# Side-chain replacements in a minibinder for a PhnB-like domain-containing protein

The target is a PhnB-like domain-containing protein, possibly a single domain of it.

Target sequence: MPAITPSLWFDHNLAEAAQFYTSVFPNSQIEGFNRHTEAGPGEPGTVISGTFVLDGVRFIGINGGPQFPFTEAVSFTVNCKDQDEVDYYWDRLTQGGTESQCGWCKDRFGLSWQIVPDRLYELLSDPDPARAAAATTAMLGMHKIVVAELEEAVNAAG

The starting design is a helical minibinder of 75 residues: GFERLVNQLLKALKKTDKKSIKRGEKVVVKMFEQAGKMNKKEREEAKKLLEKGIQKAPNPPGVMAYQAIYNFLSQ

The predicted pose of the binder on its target:
């Protein structure tokens, strides 16, 4: 049974990142780290690589150095059931990072996230063009998605 | 027409200041108004124009605006 496991390249901060992510997501743990030996090329005892689980999804981390920074070309979507979850993940993931528009952000390691409530997709899919436009325009004006503001905009449109 | 709105939205999306965001919102409203009146052939042509907008969008949030209109036309 083949499985796909994301592998993330970190700038020598894998241990810090894994600890951070596993403190944020439920059903999460660090599975372990591989470390340089005295025979190897790096400083003995420092982390080379490791695996960790976030909300049941296994990740490989590589302490590869600064040459491959994260870009928006890869992102992870956190599908939130309500505003409380949006607020929680937004606050935790943007700490030390960068807020962007429309629910996008970068964490302090440069990894891109989309923090989106299921309700956003429902409102954007409205078959009435005025209501779909209201949802879209409200979203364009946001960093963190705020469901109540989306609903107010849509309700005001019809 | 619709192509002009696609280009106007692209211009607005290149900046993140409040004035540019508001201009983009006004363009989005007009794009949905036109989209709501399109027949099947017009929707197909509009989707091709939106694909160009998606390709040129300055960032992923900008892509989301074009994608929303594209998805509306695909209903």
């Amino acid at each position: 049974m083949p499985a796909i496991t994301p592998s993330l390249w970190f700038d020598h901060n894998l241990a810090e990142a894994a600890q951070f992510y596993t403190s944020v997501f439920p059903n999460s743990q660090i599975e372990g780290f591989n470390r340089h030996t005295e025979a190897g090329p790096g400083e003995p005892g420092t982390v080379i690589s490791g695996t960790f689980v976030l909300d049941g999804v296994r990740f490989i981390g590589i302490n590869g150095g600064p040459q491959f920074p994260f870009t928006e070309a890869v992102s992870f979507t956190v599908n939130c059931k309500d505003q409380d979850e949006v607020d929680y993940y937004w606050d935790r993931l943007t700490q030390g990072g960068t807020e962007s528009q429309c629910g996008w952000c970068k964490d302090r390691f440069g990894l891109s996230w989309q923090i989106v409530p299921d309700r956003l997709y429902e409102l954007l899919s409205d078959p009435d063009p005025a209501r779909a436009a209201a949802a879209t325009t409200a979203m364009l004006g946001m960093h963190k998605i705020v469901v109540a503001e989306l609903e107010e905009a849509v309700n005001a449109a019809g | 027409g619709f192509e002009r709105l696609v280009n106007q939205l692209l211009k607005a999306l290149k900046k993140t200041d409040k004035k540019s965001i508001k201009r983009g919102e006004k363009v989005v409203v007009k794009m949905f108004e036109q989209a709501g009146k399109m027949n099947k052939k017009e929707r197909e042509e509009a989707k091709k124009l939106l694909e160009k907008g998606i390709q040129k969008a300055p960032n992923p949030p900008g892509v989301m605006a074009y994608q929303a209109i594209y998805n509306f036309l695909s209903q």

The target's site runs from Pro127 and Pro129 along a helical face (Ala132, Ala133, Thr136, Thr137, Met139, Leu140) to a strand-and-loop patch (Gln101, Cys102, Trp104). Binder helices 2 and 4 cover it. Residues numbered above 100 are the target's, and the rest are the binder's unless stated otherwise.

All structures and binding effects here are computed, not measured. Each candidate is built on and compared with the template, the best design so far.

## Trp32 and Leu72

This candidate has tryptophan in place of Phe32, which lies against Pro129, Ala132, Ala133 and Thr136, and leucine in place of Phe72, which meets Pro127 and Pro129. The predicted effect on binding is strongly unfavorable. No reliable pose emerges. Tryptophan may be too bulky, or leucine may cover the prolines poorly.

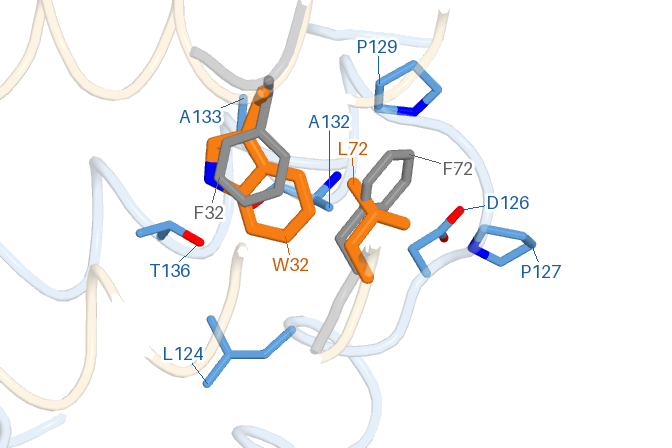
Trp32 and Leu72 overlaid on the template's pose near Pro127, Pro129 and Thr136, with old side chains gray, new ones orange and target residues blue. Dashes in these pictures mark polar contacts in a single prediction; the text counts only contacts that most of the models share.

## Asn61, Gln65, Leu68 and Tyr75

Asparagine goes in place of Pro61 (touching Gln101, Cys102 and Trp104), glutamine in place of Ala65 (Leu140), leucine in place of Ala68 (Thr136) and tyrosine in place of Gln75 (hydrogen-bonded to Ser125's backbone). This variant is a far weaker predicted binder. Its placement is uncertain, perhaps because larger side chains hold helix 4 off the target.

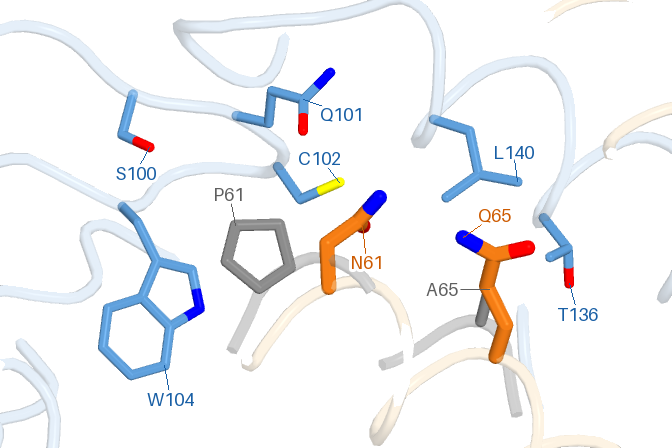
Asn61 and Gln65 with Gln101, Trp104 and Leu140.

## Tyr13, Lys25, Met32 and Arg72

Tyrosine stands in place of Leu13 (no stable contact), lysine in place of Glu25 (Thr137), and methionine and arginine in place of Phe32 and Phe72, which share Pro129. In the model, this looks like a much worse binder than the template. The binder shifts: Tyr13 meets Gln101 and bonds to Leu140's backbone, and Lys25 reaches Gly141, but Val28, Met32 and Arg72 disengage. The new contacts apparently cannot repay the lost packing.

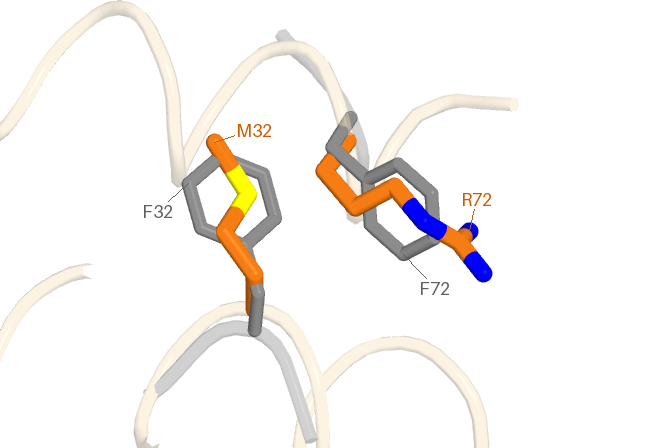
Met32 and Arg72, with the template overlaid on the candidate's pose.

## Val16 and Tyr32

Valine goes in place of Thr16, which grazes Gln101, and tyrosine in place of Phe32 on the helical face. With both adopted, the target is expected to be held more tightly, and this becomes the template. Tyr32 keeps the ring's contacts and adds a hydrogen bond to Thr136, while Val16 settles against Gln101. Ile21 and Glu25 reach Leu140, although helix 4 loses some packing. Either replacement could supply the gain.

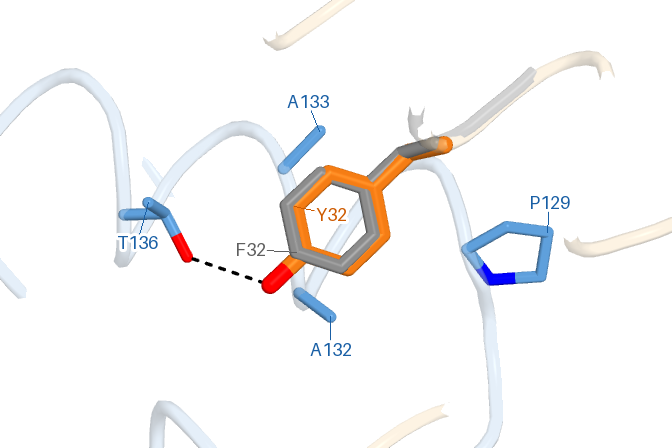
Tyrosine in place of Phe32, beside Pro129, Ala132, Ala133 and Thr136.

## Phe25, Leu32, Ile72 and Ser75

This candidate has phenylalanine in place of Glu25 (Thr137, Leu140), leucine in place of Tyr32 (the helical face), isoleucine in place of Phe72 (both prolines, Ala132) and serine in place of Gln75 (Ser125). The computed effect is highly unfavorable. No dependable complex forms, plausibly because both rings around Pro129 are gone.

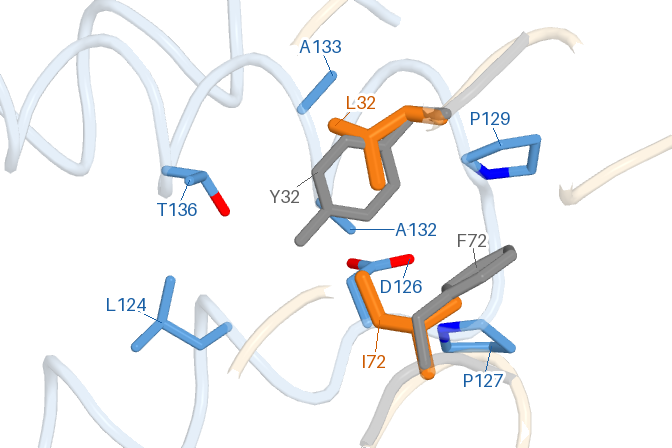
Leu32 and Ile72 overlaid on the template's pose near Pro127, Pro129 and Thr136.

## Lys32 and Pro68

Lysine stands in place of Tyr32, which bonds to Thr136, and proline in place of Ala68, which brushes Leu124 and Thr136. The variant is predicted to be a far weaker binder, and it cannot be placed reliably. Lysine probably suits the largely nonpolar face poorly, and proline may distort helix 4.

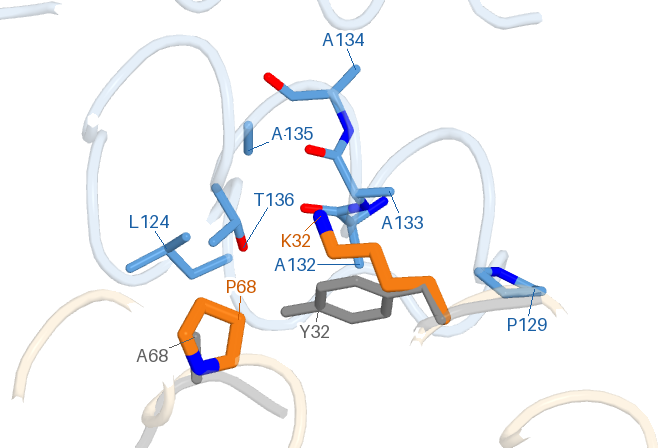
Lys32 and Pro68 overlaid on the template's pose near Leu124, Ala132 and Thr136.

## Ile27, Phe32, Ala61 and Ile71

Isoleucines go in place of Val27 and Asn71 (neither in stable contact), phenylalanine in place of Tyr32 (the helical face) and alanine in place of Pro61 (Gln101, Cys102). The modelled variant looks much worse than the template. Ile71 gains Tyr121 and Ser125, Ile27 stays clear, and Ala61 keeps only Gln101. Phe32 packs as before but cannot bond to Thr136, a likely part of the cost.

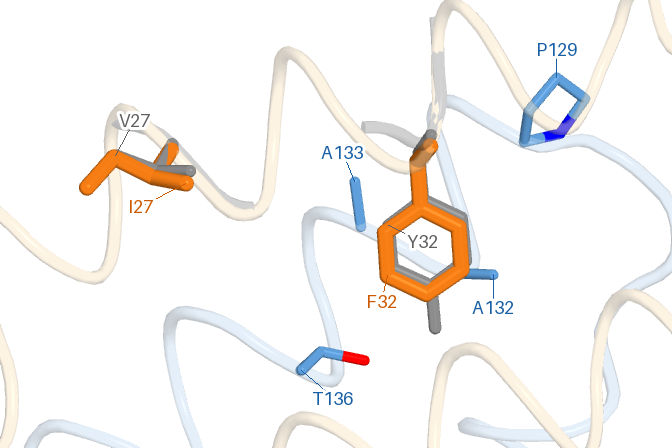
Phe32 and Ile27, shown with Pro129, Ala133 and Thr136.

## Ala25 and Met28

Alanine goes in place of Glu25 (Thr137, Leu140) and methionine in place of Val28 (Thr136, Thr137). Should these be adopted, the predicted hold is far weaker. Ala25 retains only Thr137, Met28 adds Leu140, and Gln75 loses its bond to Ser125. Methionine may disturb a close fit, though the contacts do not clearly explain so large a loss.

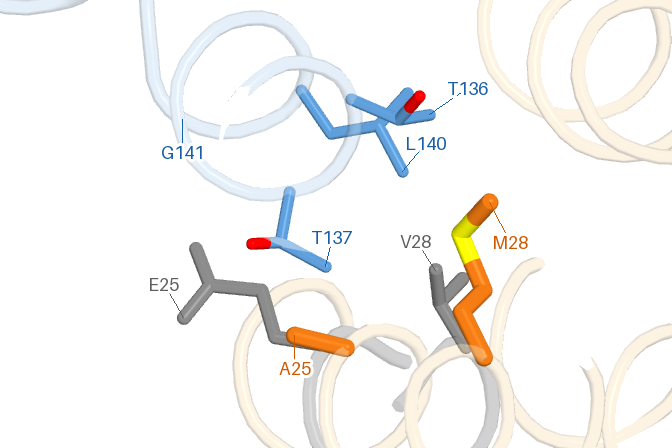
Met28 and Ala25 beside Thr136, Thr137 and Leu140.

## Met25, Ile60, Ala61 and Met67

Methionines stand in place of Glu25 (Thr137, Leu140) and Gln67 (no stable contact), isoleucine in place of Pro60 (Trp104) and alanine in place of Pro61 (Gln101, Cys102). The predicted effect is favorable, and all four enter the template. Ile60 spans Gln101 and Trp104, and Ala68 regains Thr136. Met25 keeps only Thr137, Ala61 keeps only Gln101, and Met67 stays clear. Wider nonpolar coverage by Ile60 may help, but no variant isolates it.

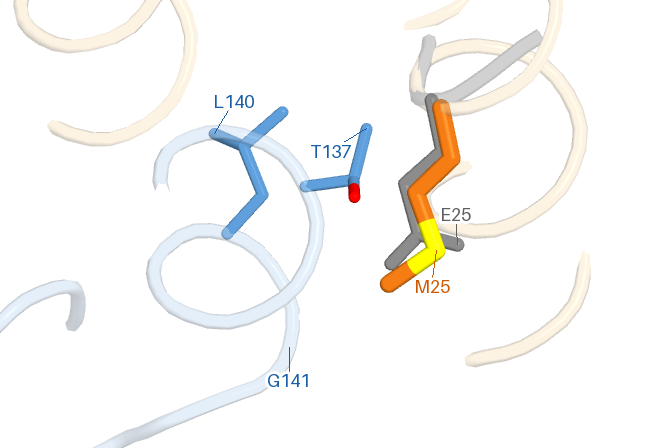
Methionine in place of Glu25, near Thr137, Leu140 and Gly141.

## Pro28, Lys29, Leu65 and Glu68

This candidate has proline in place of Val28 (Thr136, Thr137), lysine in place of Val29 (grazing Ala133 and Thr137), leucine in place of Ala65 (Leu140) and glutamate in place of Ala68 (Thr136). It is computed to be a far weaker binder, with no trustworthy pose. A distorted helix 2, crowding or buried charge could each be responsible.

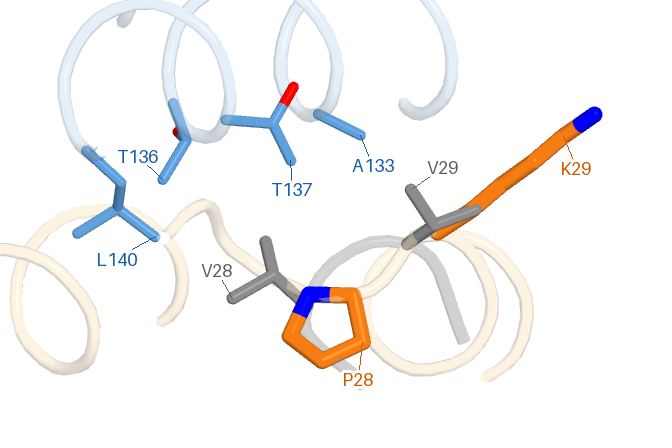
Pro28 and Lys29 overlaid on the template's pose near Ala133, Thr136 and Thr137.

## Glu16, Phe32, Val60 and Gln61

Glutamate goes in place of Val16 (Gln101), phenylalanine in place of Tyr32 (the helical face), valine in place of Ile60 (Gln101, Trp104) and glutamine in place of Ala61 (Gln101). In prediction, this looks like a much worse binder. Gln61 bonds to Gln101 and Leu140's backbone, but Glu16 and Val60 release Gln101, and Phe32 lacks the Thr136 bond. Those losses seem to outweigh the new bonds.

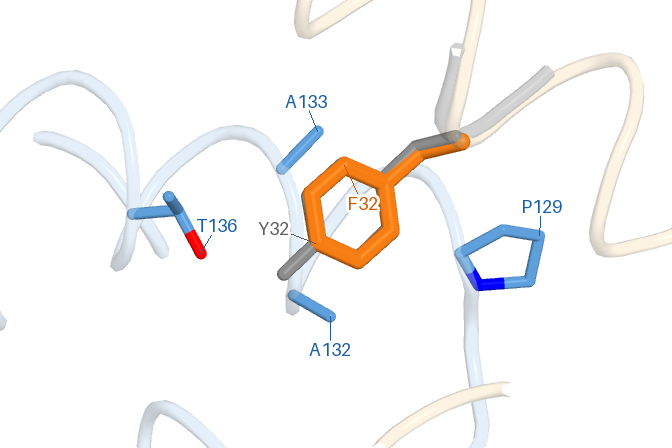
Phenylalanine in place of Tyr32, beside Pro129, Ala133 and Thr136.

## Met21, Gly28, Pro32 and Val65

Methionine stands in place of Ile21 (brushing Leu140 and Gly141), glycine in place of Val28 (Thr136, Thr137), proline in place of Tyr32 (the helical face) and valine in place of Ala65 (Leu140). With these adopted, the target is expected to be held far more weakly. The pose is unresolved. Glycine and proline remove packing surface and probably destabilize helix 2.

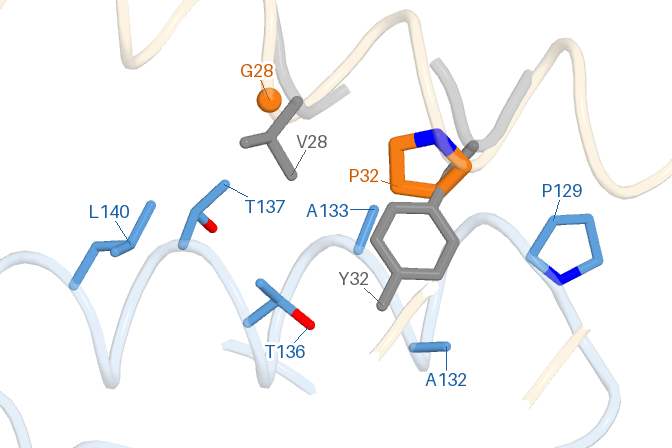
Pro32 and Gly28 overlaid on the template's pose near Ala133, Thr136 and Thr137.

## Lys8, Gln25, Leu31 and Ala73

Glutamine goes in place of Met25, which touches Thr137. At positions without stable contacts, lysine goes in place of Gln8, leucine in place of Met31 and alanine in place of Leu73. The computed effect is favorable, and this becomes the template. Gln25 lies against Thr137 and Leu140 and hydrogen-bonds to Thr137's backbone. Its amide is a plausible source of the gain, although the other three, still out of contact, could act through the fold.

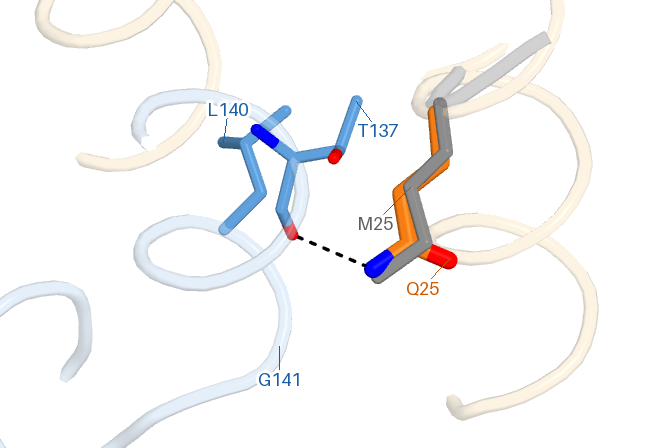
Glutamine in place of Met25, near Thr137, Leu140 and Gly141.

## Leu28 and Gln64

This candidate has leucine in place of Val28 (Thr136, Thr137) and glutamine in place of Met64 (Cys102, Met139). It is a far weaker predicted binder than the template. The pose moves: Leu28 loses Thr137, Gln64 loses Met139, and Gln25 loses Leu140 and its backbone bond. Leucine may be too large, or glutamine too polar for its sulfur-containing neighbors.

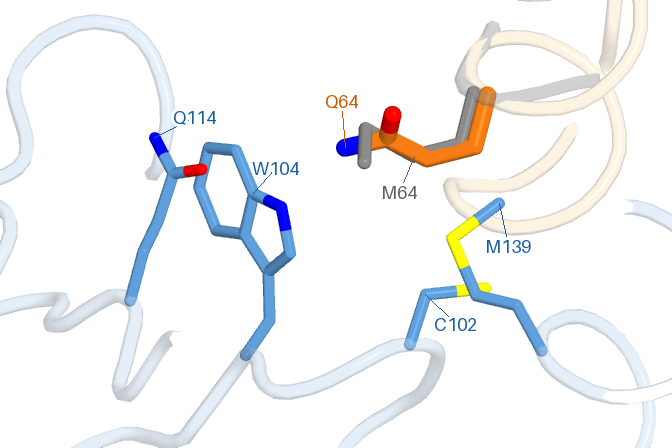
Glutamine in place of Met64, near Cys102, Trp104 and Met139.

## Met32, His60, Ser61 and Arg75

Methionine stands in place of Tyr32 (Ala132, Ala133, Thr136), histidine in place of Ile60 (Gln101, Trp104), serine in place of Ala61 (Gln101) and arginine in place of Gln75 (now only skimming Ser125 to Pro127). The modelled variant looks much worse and finds no convincing placement. Packing probably suffers at both ends of the site.

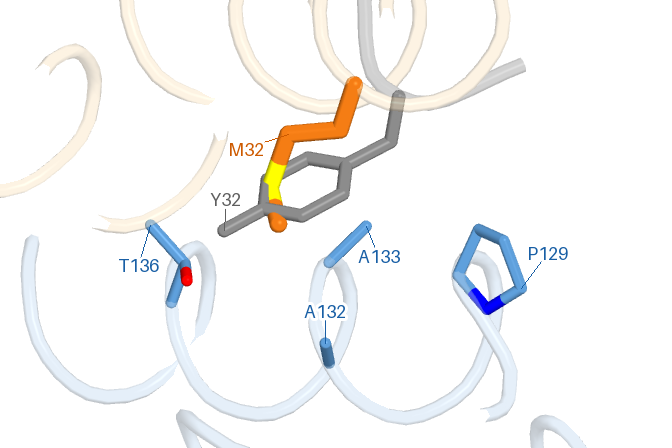
Met32 overlaid on the template's pose near Ala132, Ala133 and Thr136.

## Gly16, Met25, Val61 and Arg68

Glycine goes in place of Val16 (Gln101), methionine in place of Gln25 (Thr137, Leu140), valine in place of Ala61 (Gln101) and arginine in place of Ala68 (Thr136). Should these be adopted, the computed hold is far weaker. Val61 adds Leu140 and Arg68 adds Leu124, but Met25 lacks the backbone bond, Gly16 and Ile60 leave Gln101, and Val28 leaves Thr136. The extra reach apparently does not compensate.

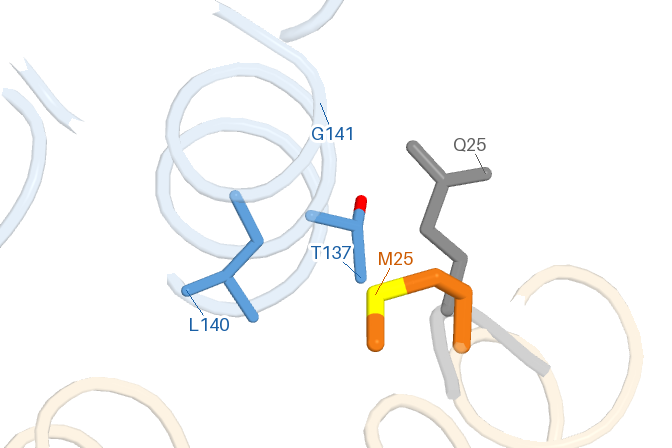
Methionine in place of Gln25, near Thr137, Leu140 and Gly141.

## Thr16, Ser25, Leu32 and Ile65

This candidate has threonine in place of Val16 (Gln101), serine in place of Gln25 (Thr137, Leu140), leucine in place of Tyr32 (the helical face) and isoleucine in place of Ala65 (Leu140). The predicted effect is strongly unfavorable. Ile65 adds Thr136 and Ala61's backbone bonds to Gln101, which Thr16 merely grazes. Leu32 keeps only Ala133 and Ser25 only Thr137. Neither retains its predecessor's hydrogen bond, which likely contributes.

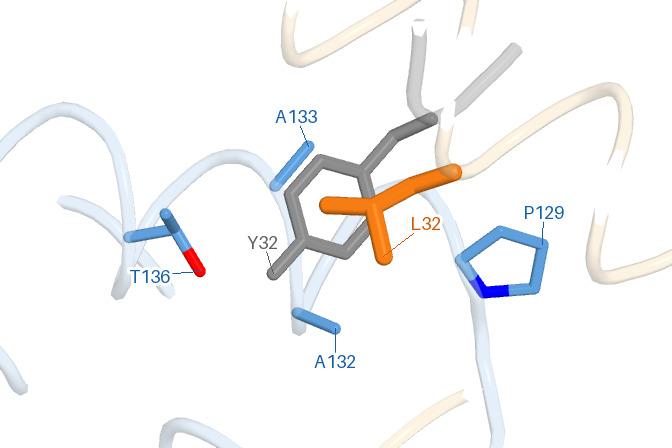
Leucine in place of Tyr32, near Ala132, Ala133 and Thr136.

## Arg21, Leu25, Trp60 and Met72

Arginine stands in place of Ile21 (brushing Gln101, Leu140 and Gly141), leucine in place of Gln25 (Thr137, Leu140), tryptophan in place of Ile60 (Gln101, Trp104) and methionine in place of Phe72 (both prolines, Ala132). The variant is expected to be a far weaker binder. Without a reliable pose, crowding by Trp60 and loss of the amide and the Phe72 ring remain only possible causes.

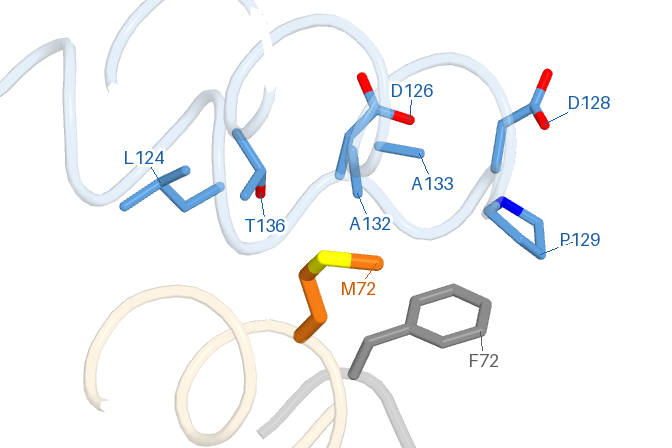
Methionine in place of Phe72, near Leu124, Pro129 and Ala132.

## The resulting design and what the target wants

The best design is the candidate that introduces Lys8, Gln25, Leu31 and Ala73 while inheriting Val16, Tyr32, Ile60, Ala61 and Met67. It is predicted to bind far better than the start, with a confidently modelled interface.

Final sequence: GFERLVNKLLKALKKVDKKSIKRGQKVVVKLYEQAGKMNKKEREEAKKLLEKGIQKAPNIAGVMAYMAIYNFASQ

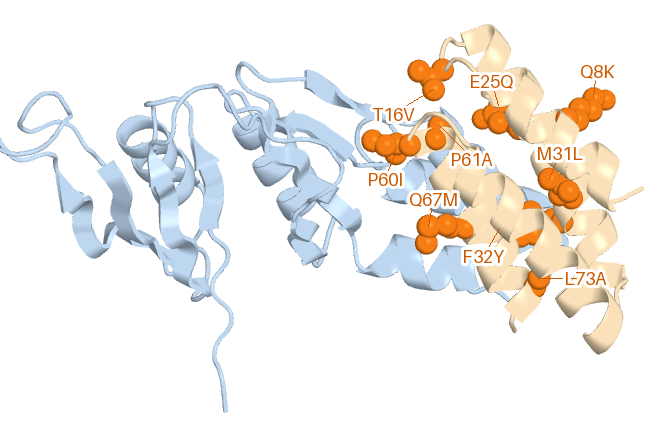
The whole complex, with the target pale blue, the binder pale orange and side chains that differ from the start as orange spheres.

On binder helix 2, the predictions favor side chains that both pack and hydrogen-bond: tyrosine at 32, covering Ala132 and Ala133 and bonding to Thr136, and glutamine at 25, touching Leu140 and bonding to Thr137's backbone. Between them, they favor a compact valine at 28.

On helix 4, they favor nonpolar packing: isoleucine at 60 against Gln101 and Trp104, methionine at 64 against Cys102 and Met139, and phenylalanine at 72 against the prolines. Small alanines at 61, 65 and 68 probably allow a close approach, and Val16 adds a loop contact with Gln101.

They disfavor removing the rings at 32 and 72 or the hydroxyl at 32, enlarging 28, 65 or 68, and putting proline, glycine or new charges in the middle of the interface. Added contacts alone do not ensure better predicted binding. Every candidate combines replacements, so each single-position preference remains an inference.